The target is the cytotoxic translational repressor of a toxin-antitoxin stability system.

Target sequence: MNEVVYTRKAAKQLRRIQPVDSKAIRNECNKLTGMPNCSNVKALTNHEYQYRLRVGNFRVFFNFDGAICIVTIEEVKKRDERTY

Starting minibinder: GDEQEDVAIDLVLDMLKDGGKPNEEFDILIILDIMGLKALKLLRKVAKKVSKEDAKKINKIIKFIEKLIKKNPKLKKHLEEIDKIREEKKKQQ

The predicted pose of the binder on its target:
Amino acid sequence: MNEVVYTRKAAKQLRRIQPVDSKAIRNECNKLTGMPNCSNVKALTNHEYQYRLRVGNFRVFFNFDGAICIVTIEEVKKRDERTY
Amino acid sequence: GDEQEDVAIDLVLDMLKDGGKPNEEFDILIILDIMGLKALKLLRKVAKKVSKEDAKKINKIIKFIEKLIKKNPKLKKHLEEIDKIREEKKKQQ
């Protein structure tokens, strides 16, 4: 199983999110101990982060290093509502 | 090593500045997800290095965490799993 860690940036972003949404995000992040066998995950191409986890209106960007079994939560962002 | 501790310390220091009740339990849960049960050891260590006034606030947080874990066996299991995974990885280094 993988260790799930948070960057300083991601942790600060979680503090700014409403408690209900932050709880949902953290619960889904906890499931990333099961990488690469996780649902709601999309591999990104041409992006600074390797993967995205969708949680409601939020996207969790993370990197997965399978050699050392670490998932790093890099950013937590609200989906851009204007980009249809 | 200590990157997760640094992240947790930053959050603790931010909590001490805010003091807001609606976010306090929420910030504590984030700290627990970052550190697992090692959060308690970290908080005791930080309490020794800060002002007397801040140490008092940290000790209240420690007591809140201990109470929360007693009331919530599912949370305790989750935190134990975080610690277990991290301990297993340290053995591989």

Every structure and outcome here reflects how a computer model sees the interface, and none is a laboratory measurement.

The first mutant combines N23Y and E24L on the binder and is predicted to bind better. In a binder loop, N23 only grazes target P19, whereas Y23 lies against both Q18 and P19. Position 24, in helix 2, has no lasting target contact either way, and binder I85 loses touch with target M1. The broad aromatic ring plausibly covers more of the target's loop, though the two edits share the credit. This mutant becomes the parent, the design on which further edits are made.

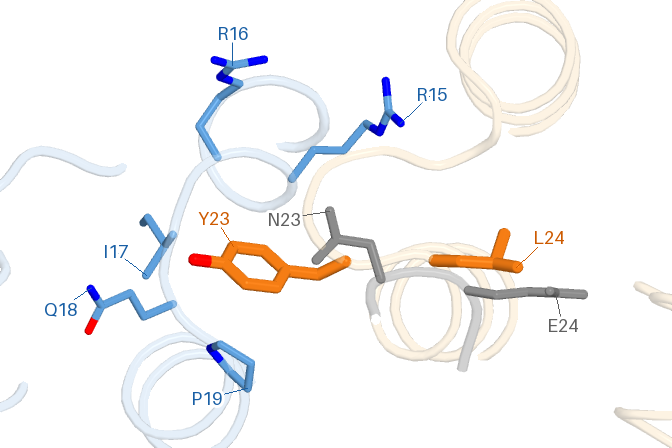
N23Y and E24L near target R15 to P19, with old side chains in gray, new ones in orange and target residues in blue. Each close-up shows one of several predicted models, with close polar atoms joined by dashes; the discussion ignores those that don't recur across predictions.

D33W, in helix 2, is expected to hurt badly. The parent's aspartate forms a salt bridge with target R26, while the mutant cannot be placed reliably on the target. Tryptophan removes the negative charge and adds considerable bulk, either of which could be responsible. D33 stays.

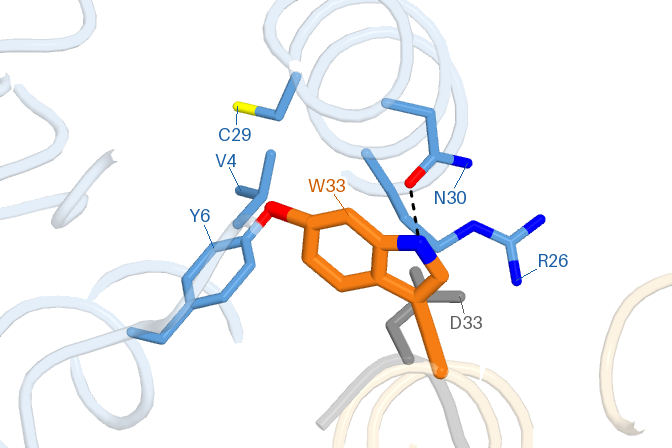
D33W with target V4, Y6, R26, C29 and N30.

D14L, in helix 1, leaves predicted binding about the same. The aspartate skims target K12 and R15, and leucine rests against K12. Nonpolar contact with the lysine may simply make up for the lost charge attraction. The edit is not kept.

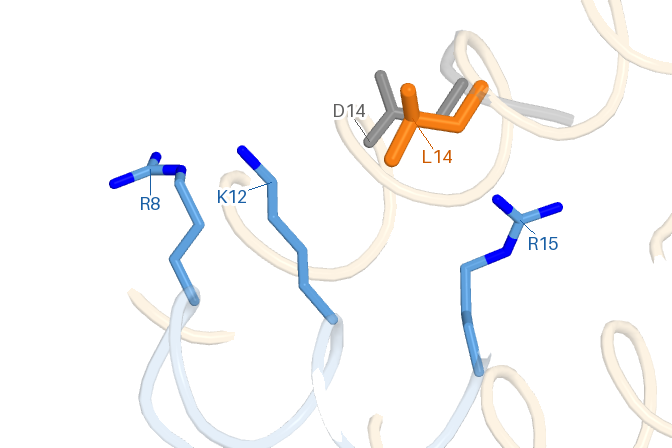
D14L beside target R8, K12 and R15.

With L29I and E81K, the mutant is expected to be a weaker binder. Position 29 in helix 2 stays at the fringe of target R26, while K81 in helix 5 makes fuller contact with target M1 than glutamate does. These contacts do not explain the decline, and both edits are dropped.

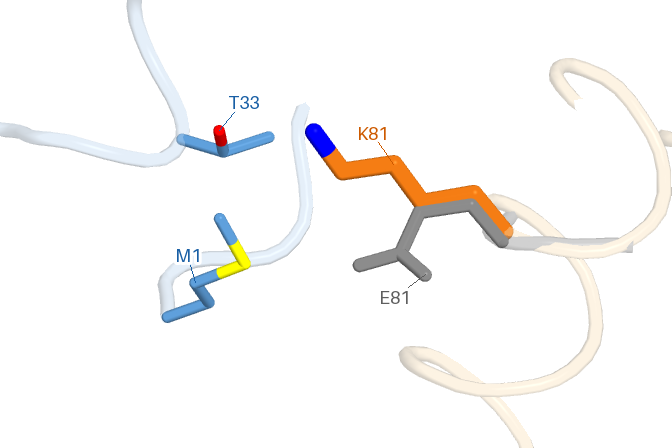
E81K near target M1 and T33.

Pairing Q4L with Y23M gives a mutant predicted to bind much worse, with no dependable placement on the target. In the parent, Q4 of helix 1 sits against target V5 and Y6 and hydrogen bonds to the Y6 backbone. Leucine's side chain cannot make that bond, and methionine takes away the ring beside target Q18 and P19. Either loss could matter, and the parent stands.

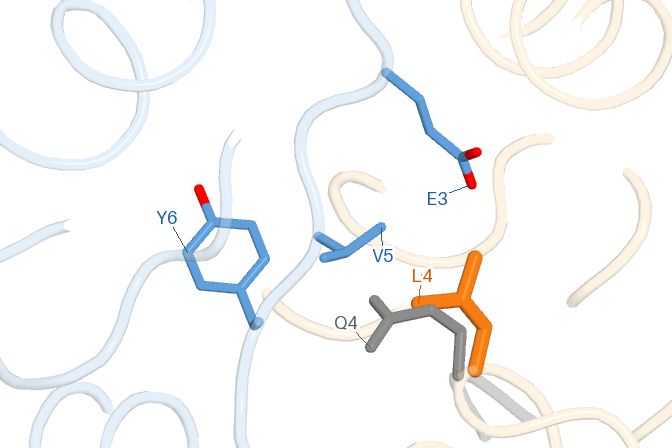
Q4L with target E3, V5 and Y6, the mutant overlaid on the parent's pose.

L29M and I30V, neighbors in helix 2, are together expected to hurt a great deal. M29 gains fuller contact with target R26. But where I30 nestles against target L14 and R15, the shorter valine only brushes L14 and S22, and binder I34 loses target Y6. Looser hydrophobic packing is a likely cause, although I30V is not tested alone. Neither edit is retained.

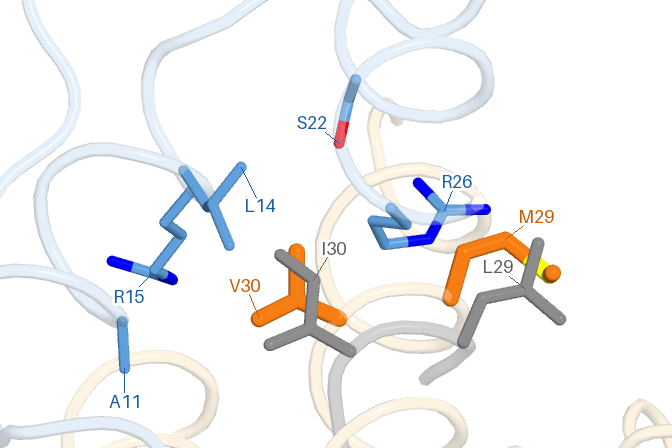
I30V and L29M with target A11, L14, R15, S22 and R26.

L11S, in helix 1, is predicted to bind far worse. Leucine lies against target A11 and R15, whereas the serine mutant has no trustworthy pose. An arginine has a nonpolar stem beneath its charged tip, and small, polar serine is probably a poor cover for that stem and the nearby alanine. L11 remains.

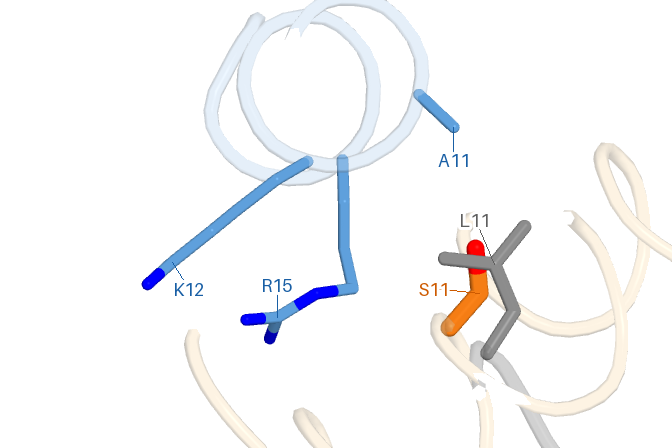
L11S facing target A11, K12 and R15.

The mutant carrying Y23I and E81D is expected to be a weaker binder. I23 does not hold the tyrosine's contacts with target Q18 and P19, and D81 loses even the faint touch on target M1. Binder F26 picks up target R15, apparently too little to compensate for the shorter side chains. The parent is unchanged.

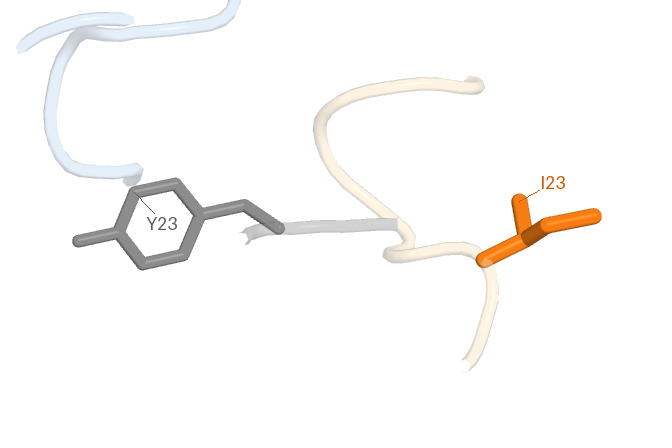
Y23I with the parent overlaid on the mutant's pose, where no target residue is close enough to draw.

M15V in helix 1, together with E81Q, is expected to help. Before and after, position 15 is only marginally in touch with target R15, as is position 81 with target M1. Binder L11 even loses target A11, so the contacts offer no explanation for the gain. Both edits pass into the new parent.

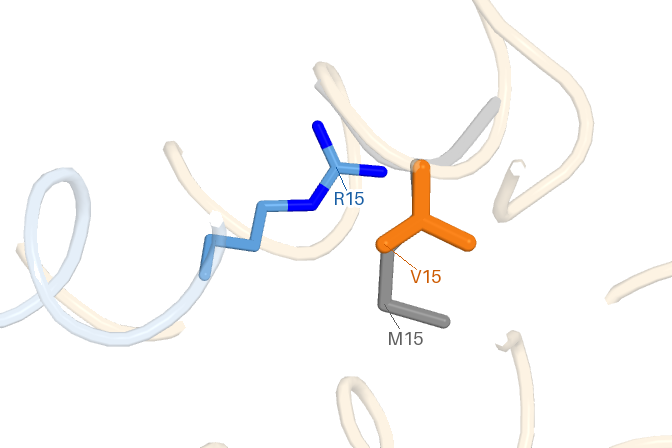
M15V next to target R15.

F26N, in helix 2, is expected to make a much stronger binder. Phenylalanine leans on target P19. Asparagine keeps that contact and adds hydrogen bonds to target S22 and the backbone of L14. Binder Y23 also gains contact with target I17 and Q18, while binder D14 gives up a salt bridge with K12.

Because this edit comes alone, the credit is its own. The pocket seems to offer polar partners that an amide can satisfy and a phenyl ring cannot, so a smaller side chain can be the better fit. This mutant takes over as the parent.

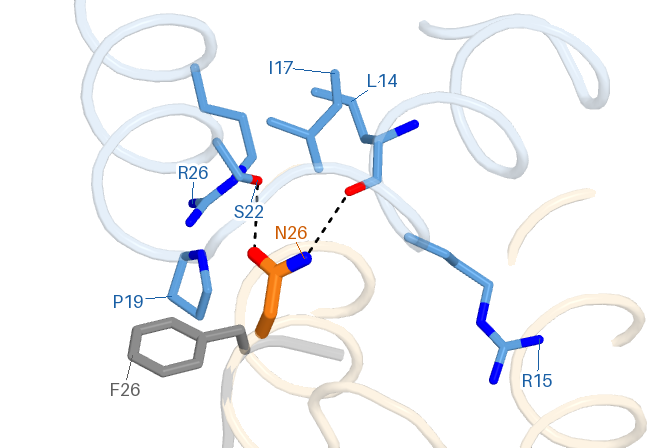
F26N among target L14, R15, I17, P19, S22 and R26.

I30Q is predicted to bind much worse. The isoleucine's contacts with target L14 and R15 give way to a complex too uncertain to interpret. A polar amide is probably ill suited to this nonpolar patch. Read alongside the valine mutant, the result suggests that position 30 needs both hydrophobicity and enough reach, and I30 is kept.

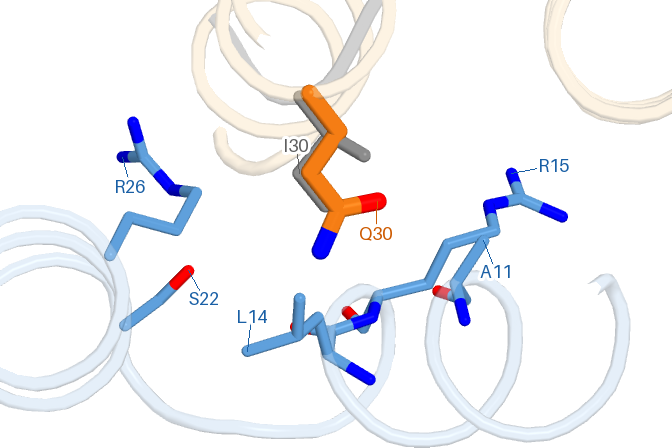
I30Q with target A11, L14, R15, S22 and R26, the mutant overlaid on the parent's pose.

Y23D plus N26G is expected to hurt. Of the tyrosine's partners, target I17, Q18 and P19, aspartate retains only P19. Glycine has no side chain to replace the hydrogen bonds of N26 and makes no stable target contact. It also tends to destabilize helices. The thinner contact with this part of the target fits the outcome, and both edits are discarded.

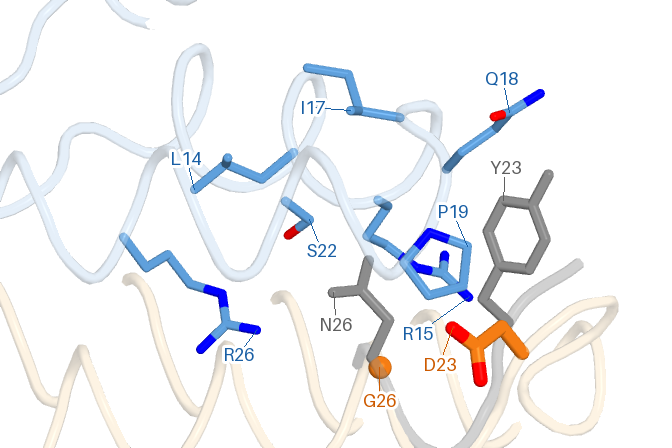
Y23D and N26G with target L14, R15, I17, Q18, P19, S22 and R26.

D6N makes no real difference to predicted binding. Neither residue at this helix 1 position engages the target consistently, which is probably why losing the charge goes unnoticed. The parent keeps D6.

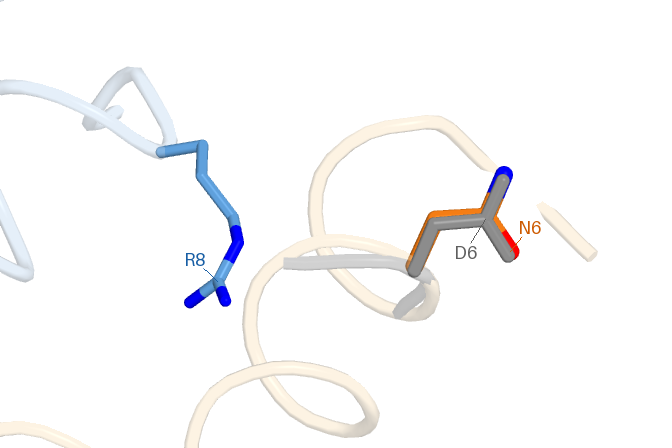
D6N near target R8.

A mutant with L11W and R86K is expected to be a far weaker binder. W11 contacts target A11 as well as R15. In helix 5, K86 preserves the salt bridge to target E3 but not the arginine's close packing there. Elsewhere, binder Y23, N26 and L29 gain contacts with target R16, the I17 backbone and R26, respectively, while binder V7 loses target T7 and N26 loses its bond to S22.

The bulky tryptophan may be shifting the whole fit, though the lysine could also contribute. New contacts do not guarantee a better prediction, and neither edit is adopted.

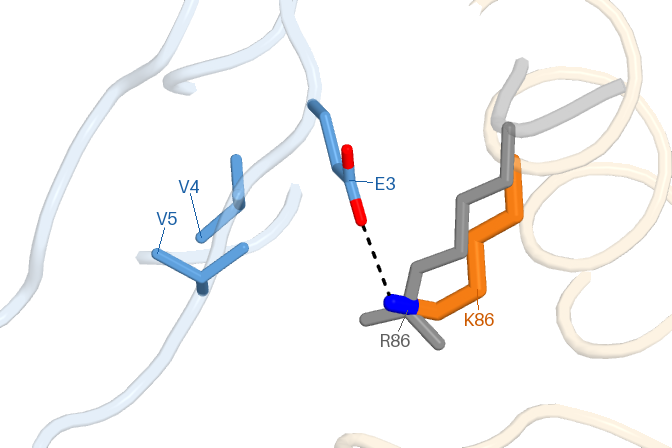
R86K beside target E3, V4 and V5.

G1S is predicted to bind about as well as the parent. At the binder's N-terminus, glycine has no regular target partner and serine just grazes target E3, apparently too lightly to count. The edit is left out.

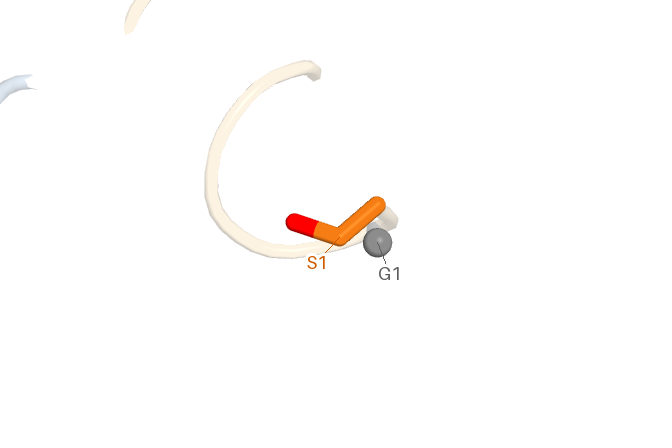
G1S, with no target residue near enough to be drawn.

Y23N with L29E is expected neither to help nor to hurt. N23 keeps target P19 but lets go of I17 and Q18. Meanwhile, E29 turns a glancing contact with target R26 into a salt bridge, and binder I30 also reaches R26. The gain may offset the loss, or the tyrosine may matter little once N26 is present. The parent is retained.

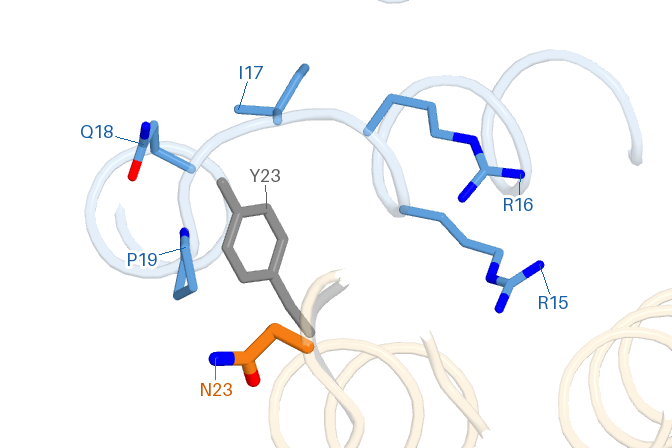
Y23N alongside target R15 to P19.

The best design is therefore the one completed by F26N. It carries M15V, N23Y, E24L, F26N and E81Q, has a confidently modelled interface, and is predicted to bind far better than the starting minibinder.

Final sequence: GDEQEDVAIDLVLDVLKDGGKPYLENDILIILDIMGLKALKLLRKVAKKVSKEDAKKINKIIKFIEKLIKKNPKLKKHLEQIDKIREEKKKQQ

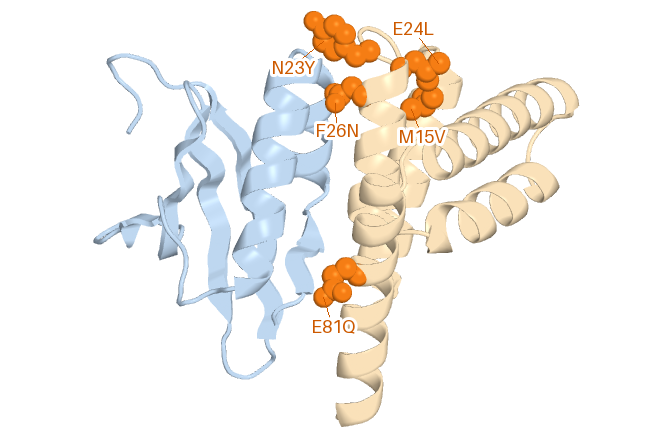
The final complex, with the target in pale blue, the binder in pale orange and side chains that differ from the start as orange spheres.

Against this target, the predictions favor a hydrophobic center of moderate size with well-matched polar groups around it. Binder L11 and I30 cover target R15 and L14, with I34 against target Y6. The clearest gain comes from a small amide at position 26 that hydrogen bonds to target S22 and the L14 backbone. Tyrosine at 23 suits the target's I17 to P19 loop, although asparagine is tolerated when accompanied by E29.

The favored design also complements the target's charges. Binder D10 pairs with target R8, D18 and D27 with R15, and D33 with R26, while binder R86 meets target E3. Binder Q4 and K89 bond to the backbone of target Y6 and I68, respectively, and binder V7, H78 and I85 add packing. Among these, only D33 is tested alone, so the case for the rest leans on their modelled contacts.

The predictions argue against small or polar replacements at 11 and 30, and against trading the acid at 33 for a bulky aromatic. Paired edits also suggest caution with tryptophan at 11, glycine at 26 and loss of the amide at 4. The substitutions tried at positions 1, 6 and 14 offer little predicted benefit.